# Designing an antibody Fv against Protein L

This site on Protein L poses a problem of polar recognition. Its strands and loops present acidic side chains, hydroxyl groups and backbone amides, interspersed with prolines and histidines. A binder that covers such a surface displaces water and must supply hydrogen bonds or charge partners in its place.

Target sequence: MSSYSNESVLKEIVPSKTWWTTIYNPADTVPVSGIYRCLGCNREITSNESDHFPPQNHHQHTSAQGKIRWKLNVRTNTTGEL

Starting Fv: VH: EVQLQQSGPELVKPGASVKVSCKASGYISTIALIYWVKQNHGESLEWIAYIRTRSGTPFYNQKFQGKATVTLDKSSSTAFMHLNSLTSEDSAVYYCARKEGSLEFWGQGTLVTVSA VL: QAVVTQESALTTSPGETVTLTCRSSTGAAEVLGKINWVQEKPDHLFSGLIGVWFYPSPGVPARFSGSLTGDKAVLTITGAQTEDEAIYFCALRTIDSIVFGGGTKLTVL

Computed backbone of the complex, before any changes:
Amino acid sequence: MSSYSNESVLKEIVPSKTWWTTIYNPADTVPVSGIYRCLGCNREITSNESDHFPPQNHHQHTSAQGKIRWKLNVRTNTTGEL
Amino acid sequence: EVQLQQSGPELVKPGASVKVSCKASGYISTIALIYWVKQNHGESLEWIAYIRTRSGTPFYNQKFQGKATVTLDKSSSTAFMHLNSLTSEDSAVYYCARKEGSLEFWGQGTLVTVSA
Amino acid sequence: QAVVTQESALTTSPGETVTLTCRSSTGAAEVLGKINWVQEKPDHLFSGLIGVWFYPSPGVPARFSGSLTGDKAVLTITGAQTEDEAIYFCALRTIDSIVFGGGTKLTVL
């Protein structure tokens, strides 16, 4: 789970865009820059819009953890205007 | 397959402006990055700016802030870079590139020569 | 500001395996996985080669691969060919910028 030093710098939103709810697979194209969480093991990565998500061999899962799957946790405010 | 076609070479005087075009012959997705690069005399590459195709939002290298302005016309699938107040130090080959995932195509380059 | 560093020149022979390296001043593994590779052939012919997280660009010969070793991103050419003589740039995309290495001129004799 990501840590933060000051809650006031985080904006809780009501998800209206599909990139908040979509589950992304390895090699999918990153829809928006941000911190993505692996749903199998809770590891987080930073990813840039229009890059690929890391491949299946990025890290190792147990059989119970399943395939690597990525979900947006925190969208970065790269323009300063979100 | 996408090809990027840039406008032809420019020979201009100091103080002038130039607008370089970069036309994609195919579809440009909304999840791509168009970026511009200067190739200096010593063959080094310097990033100028990129533009996100979804929003049209540009990001600039601070060195080129005020020098370069980049735009995207989605209807014609054409990106533009405007360089103002040209000096001899702006003489270079300028490239556009399109990046989406591992897909990366570069234009053929546009030679800009600033001659007193 | 990140600094990206490459060998200035390397020489190899047809059939040999050659490795090109790319270091970032902010050299964490997460950063190194975001380095991509571009090839410049004669007459300013640029093309993407190996993308972020080592995904090959479409149509790139199988002899080209990307990896990490220690604090370096590595481009490997397994069985170099004479047409691989080119300048190879690595690039790093940060949050709001793109930083190019100085390029490695590969000579195949």

All structures and outcomes described here come from a computational model and remain untested by experiment. Numbering is sequential along each chain. Binder residues are marked VH or VL, and unmarked residues belong to the target. Each candidate is compared with the baseline, the best design so far.

## Candidate 1

VH Gly101Thr with VL Tyr55Gly is predicted to impair binding severely. In the baseline, VH Gly101 makes a backbone hydrogen bond with Ser50. VL Tyr55 packs against Ala27, His52 and Pro55 and hydrogen-bonds to the backbones of Ala27 and Phe53. The candidate has no reliable bound structure. Losing the tyrosine ring is a plausible cause, but the branched threonine could also contribute.

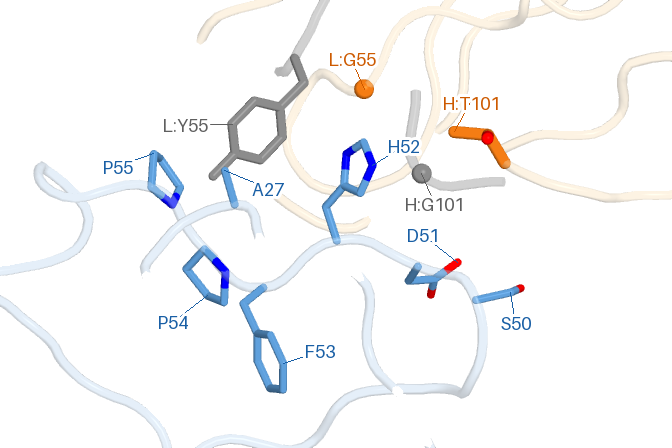
VL Tyr55Gly and VH Gly101Thr near Ala27 and Ser50 through Pro55, with old side chains gray, new ones orange and target residues blue. The close-ups each come from a single predicted structure, whose polar contacts are dashed; the text goes by what most predictions agree on, which may be fewer bonds.

## Candidate 2

When introduced into this binder, VH Glu104Asp has no appreciable effect on predicted binding. The side chain shortens but keeps its charge, and neither version makes lasting contact with the target.

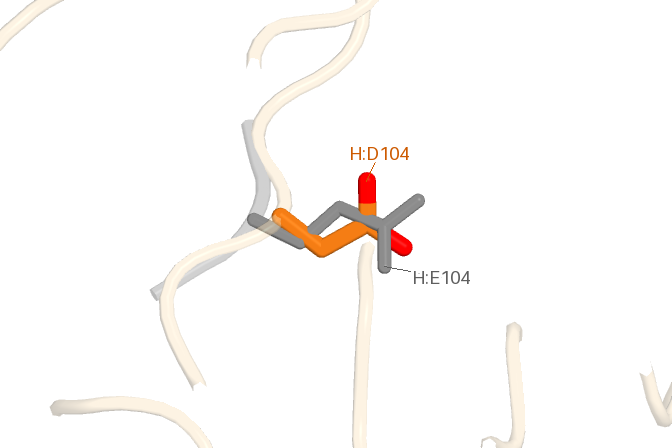
VH Glu104Asp, with no target residue near enough to show.

## Candidate 3

VH Arg52Val and VH Phe59Tyr, when placed in the baseline, leave predicted binding about where it was. The valine still lies against Glu49 but lacks the arginine's salt bridge to it and hydrogen bond to Thr78. The tyrosine extends the ring's contact from Thr78 to Thr79. Either the lost polar bonds are worth little, or new packing offsets them.

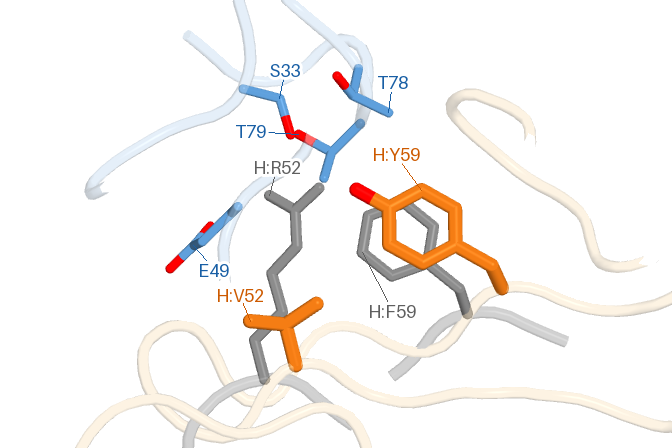
VH Arg52Val and VH Phe59Tyr near Ser33, Glu49, Thr78 and Thr79.

## Candidate 4

When VH Lys99Ile and VL Tyr55Ser are applied, contact with the target is expected to weaken sharply. Isoleucine cannot reproduce the lysine's salt bridge to Asp51, and serine offers a hydroxyl without the tyrosine's reach or flat surface. The model finds no convincing complex, and either loss could be responsible.

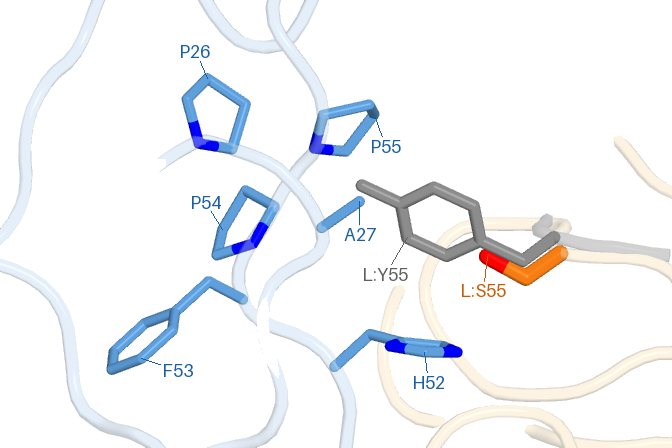
VL Tyr55Ser near Pro26, Ala27 and His52 through Pro55.

## Candidate 5

If the binder undergoes VH Arg54Asp and VL Tyr55His, its complex is predicted to form far less readily. VH Arg54 pairs with Glu49 and hydrogen-bonds to the Pro31 backbone, so an aspartate there risks repulsion. Histidine keeps a ring at VL 55 but is shorter and more polar. Again no dependable structure emerges. All three replacements of this tyrosine fare badly, although each accompanies another mutation.

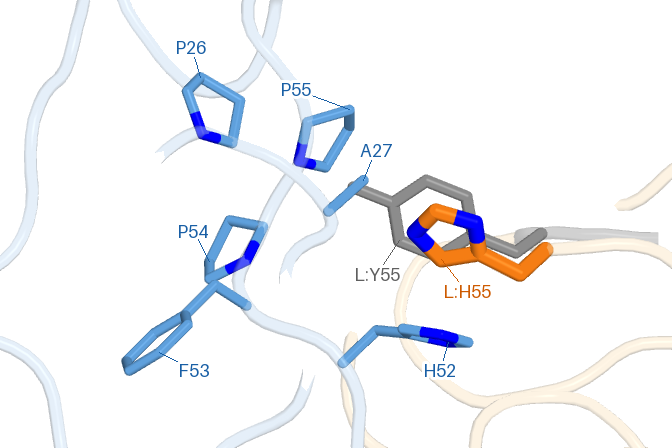
VL Tyr55His near Pro26, Ala27 and His52 through Pro55.

## Candidate 6

VL Thr94Gly with VL Ile95Glu is predicted to improve binding. The original CDR-L3 residues only graze Asn48 and, for the isoleucine, Thr78. VL Gly94 now hydrogen-bonds to Asn48 through its backbone, perhaps because glycine lets the loop settle closer. VL Glu95 rests against Ser33, Thr76 and Thr78 and hydrogen-bonds to Thr76. Both mutations enter the baseline.

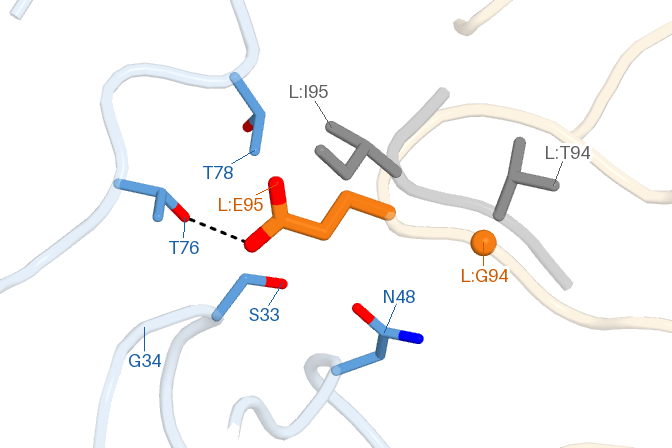
VL Thr94Gly and VL Ile95Glu near Ser33, Asn48, Thr76 and Thr78.

## Candidate 7

When introduced into this binder, VH Ile31Leu and VH Lys99Tyr improve predicted binding. The tyrosine trades the salt bridge to Asp51 for a hydrogen bond and packs against both Ser50 and Asp51, which may cover this strand better while still satisfying the carboxylate. The leucine keeps contact with Thr29, gives up packing on Pro31, Glu49 and Ser50, and gains a backbone hydrogen bond to Ser50. Nearby, VH Glu100 engages Thr29 and His52, while VH Arg52 and VH Phe59 lose touch with Thr78. The two mutations share the credit and join the baseline.

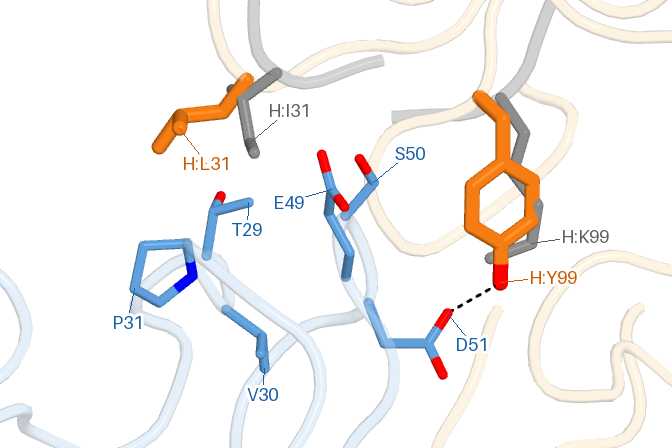
VH Ile31Leu and VH Lys99Tyr near Thr29, Pro31 and Glu49 through Asp51.

## Candidate 8

VH Leu31Gly and VL Glu95Ile, when placed in the baseline, leave modelled binding essentially unchanged. Glycine loses the packing against Thr29 but preserves the backbone bond to Ser50, which needs no side chain. In this baseline VL Glu95 touches Asn48 and Thr78, and isoleucine retains only Thr78. Neither side chain appears essential.

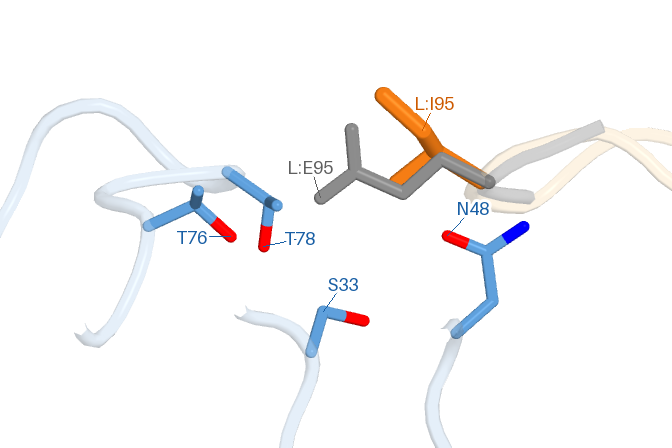
VL Glu95Ile near Ser33, Asn48, Thr76 and Thr78.

## Candidate 9

When VH Leu33Gly is applied, modelled binding persists much as before. The leucine's packing against Ser50 all but disappears, while VH Tyr50 gains a hydrogen bond to that serine and VH Arg52 recovers one to Thr78. These neighbors may compensate for the missing side chain.

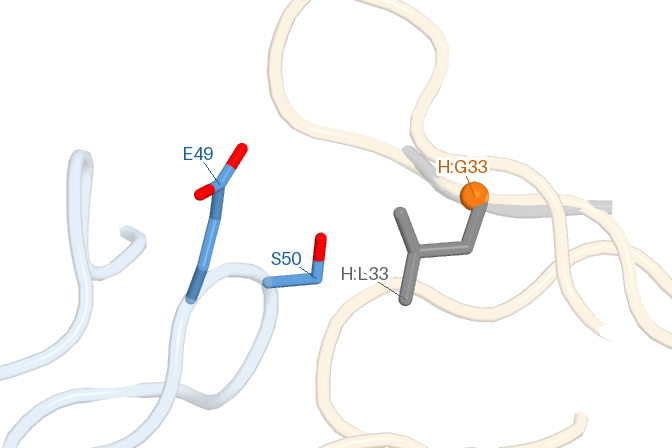
VH Leu33Gly near Glu49 and Ser50.

## Candidate 10

If the binder undergoes VH Glu100Gln and VL Arg93Lys, its complex is expected to form about as readily. Glutamine preserves the glutamate's contacts with Thr29 and His52, so charge seems unnecessary there. Lysine loses the arginine's salt bridge to Asp51 and hydrogen bond to the Glu49 backbone. However, VL Lys34 now pairs with Asp51, which may make up the loss.

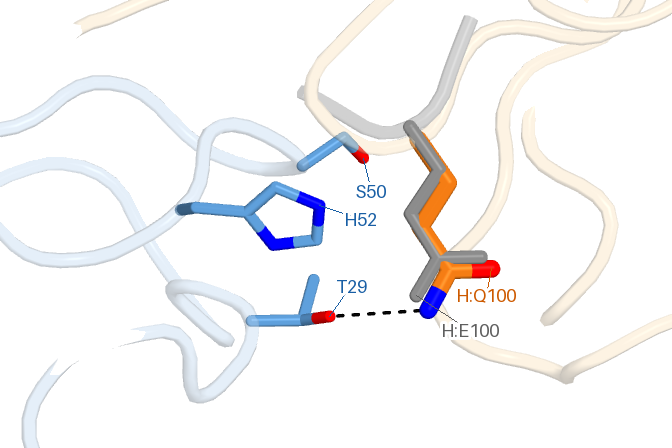
VH Glu100Gln near Thr29, Ser50 and His52.

## Candidate 11

VL Arg93Glu is predicted to impair binding severely, and the model cannot place the binder with confidence. This lone mutation removes the bonds to Glu49 and Asp51 and puts a carboxylate near both acids. Since lysine is tolerated in candidate 10, charge repulsion is a likelier explanation than a strict need for arginine.

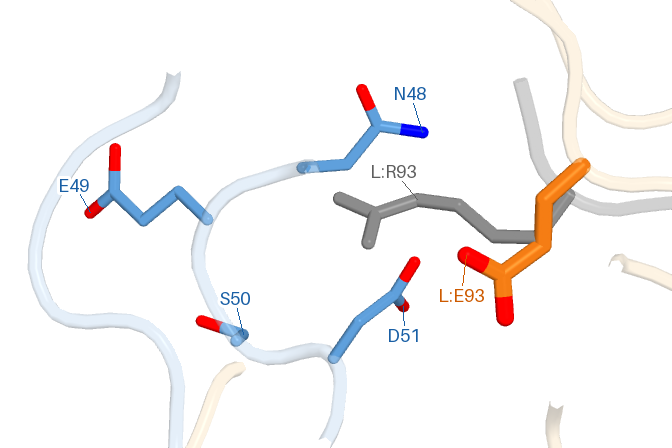
VL Arg93Glu, laid onto the earlier design's pose, near Asn48 through Asp51.

## Candidate 12

When introduced into this binder, VH Thr30Ser and VL Lys34Arg have little effect on predicted binding. Neither residue at VH 30 holds a steady contact. The arginine keeps the lysine's charge and its hydrogen bond to the Thr46 backbone, and the lost bond to the Thr46 side chain seems dispensable.

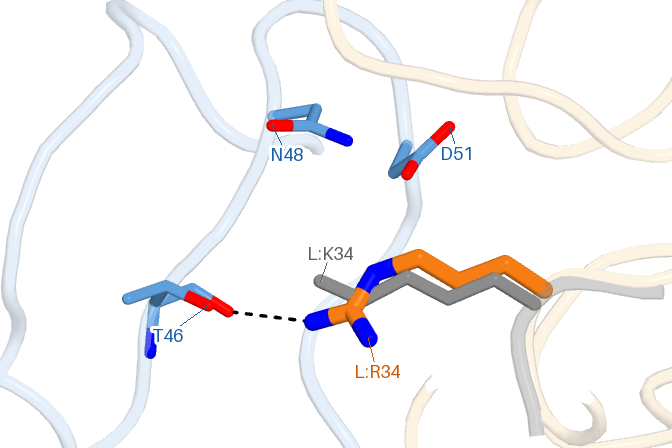
VL Lys34Arg near Thr46, Asn48 and Asp51.

## Candidate 13

VH Leu31Tyr and VH Gly101Leu, when placed in the baseline, shift predicted binding very unfavorably. Both positions keep their backbone bonds to Ser50, and the larger side chains add packing against Pro31 and His52, respectively. Yet VH Glu100 and VL Trp53 both lose hydrogen bonds to His52. Added bulk may disturb the fit along this strand, though neither mutation can be singled out.

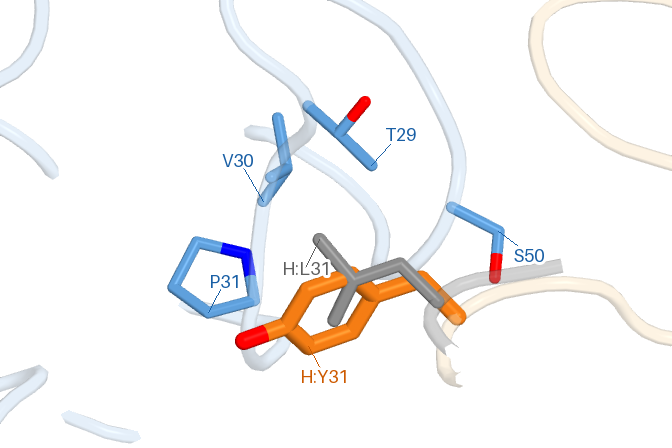
VH Leu31Tyr near Thr29, Val30, Pro31 and Ser50.

## Candidate 14

When VL Asp96Asn is applied, binding is expected to strengthen. The aspartate has no stable target contact, whereas asparagine hydrogen-bonds to the Thr78 backbone. Its amide can donate a hydrogen bond, which a carboxylate cannot, and removing a negative charge may also suit this acidic site. VL Tyr55 gains a bond to the Pro54 backbone, while VL Lys34 loses one to Thr46. The mutation enters the baseline.

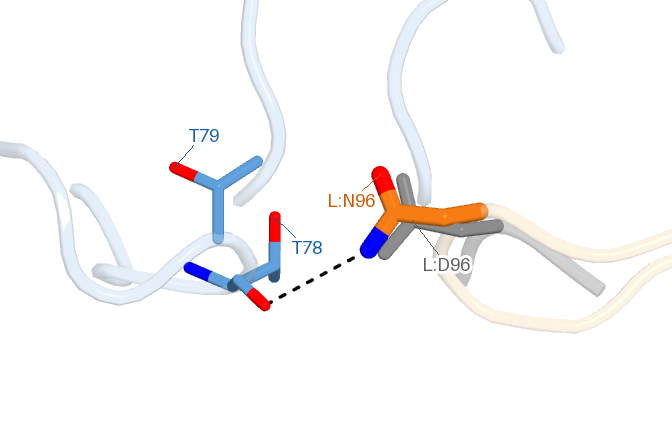
VL Asp96Asn near Thr78 and Thr79.

## Candidate 15

If the binder undergoes VH Tyr99Asn and VL Val52Arg, its complex is predicted to form much less readily. Asparagine replaces the tyrosine's packing and its bond to Asp51 with hydrogen bonds to Ser50. Arginine adds a salt bridge to Asp51 but loses the valine's contact with His52. VL Arg93 also loses its bond to Glu49, and VH Arg54 approaches the like-charged Arg75. The new polar bonds apparently cannot repay the disturbed fit.

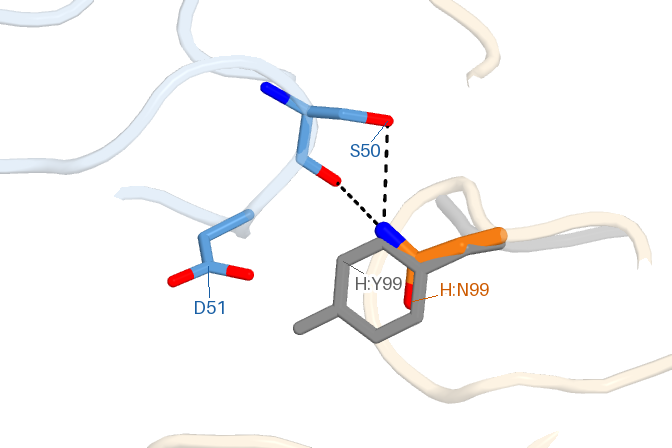
VH Tyr99Asn near Ser50 and Asp51.

## Candidate 16

VL Glu95Ile makes no real difference to predicted binding. Tested alone, this reversion keeps the packing against Thr78 and loses that against Asn48. This suggests that VL Gly94 matters more to the gain in candidate 6, although the baseline has since changed.

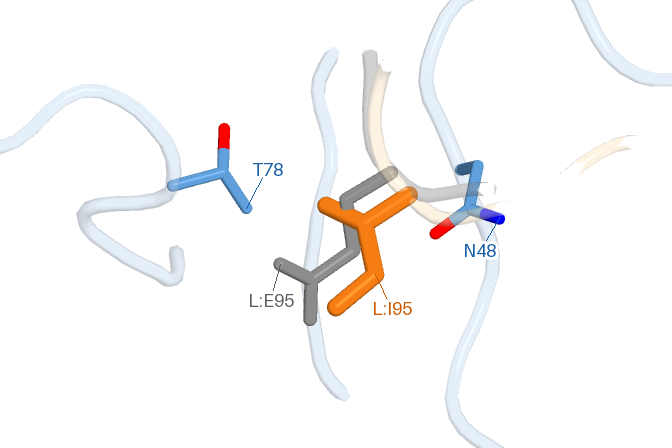
VL Glu95Ile near Asn48 and Thr78.

## Candidate 17

When introduced into this binder, VH Tyr50Val and VL Val52Leu greatly impair predicted binding. The tyrosine only brushes Thr79, and its replacement makes no persistent contact. The leucine touches Asp51 but no longer His52. VL Asn96 loses its bond to Thr78, and VH Arg54 again nears Arg75. These modest changes do not fully explain so large a decline.

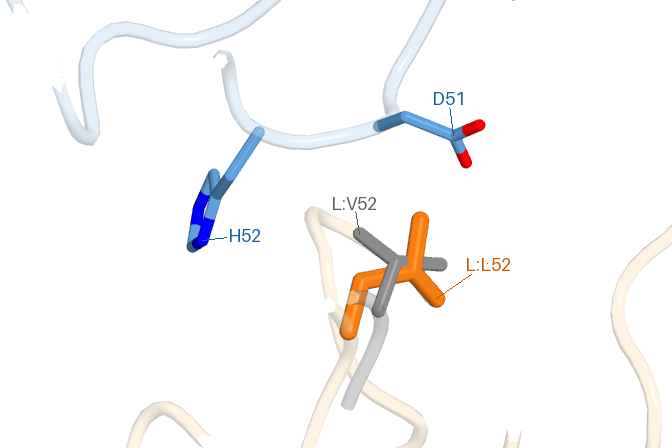
VL Val52Leu near Asp51 and His52.

## What the target favors

The best design is candidate 14, which carries VH Ile31Leu and Lys99Tyr together with VL Thr94Gly, Ile95Glu and Asp96Asn. Its predicted binding is far better than that of the starting Fv, although confidence in its interface is only moderate.

Final Fv: VH: EVQLQQSGPELVKPGASVKVSCKASGYISTLALIYWVKQNHGESLEWIAYIRTRSGTPFYNQKFQGKATVTLDKSSSTAFMHLNSLTSEDSAVYYCARYEGSLEFWGQGTLVTVSA VL: QAVVTQESALTTSPGETVTLTCRSSTGAAEVLGKINWVQEKPDHLFSGLIGVWFYPSPGVPARFSGSLTGDKAVLTITGAQTEDEAIYFCALRGENSIVFGGGTKLTVL

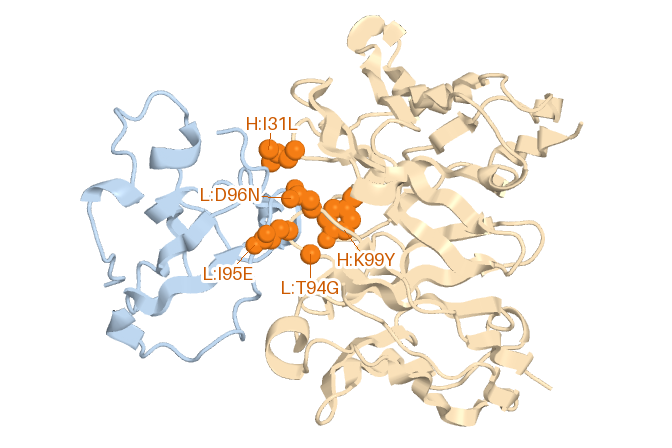
The final complex, with the target pale blue, the binder pale orange and the mutated side chains as orange spheres.

The modelled interface centers on Asn48 through Pro55. The predictions favor a positive residue at VL 93 near Asp51 and tyrosine at VH 99 against Ser50 and Asp51. They also favor keeping VL Tyr55 against Ala27, His52 and Pro55, beside VL Trp53. Compact VL Val52 and VH Gly101 appear to suit the central strand, though the evidence for these and both tyrosines comes from paired mutations. Toward the edge, the predictions favor glycine at VL 94, whose backbone reaches Asn48, and a neutral amide at VL 96 for the Thr78 backbone. VH 33, VH 104 and VL 95 tolerate the replacements tried.

The clearest thing to avoid is a negative charge at VL 93, facing Glu49 and Asp51. Replacing VL Tyr55, enlarging VL 52 or VH 101, and giving up central packing for extra polar bonds all accompany large predicted losses.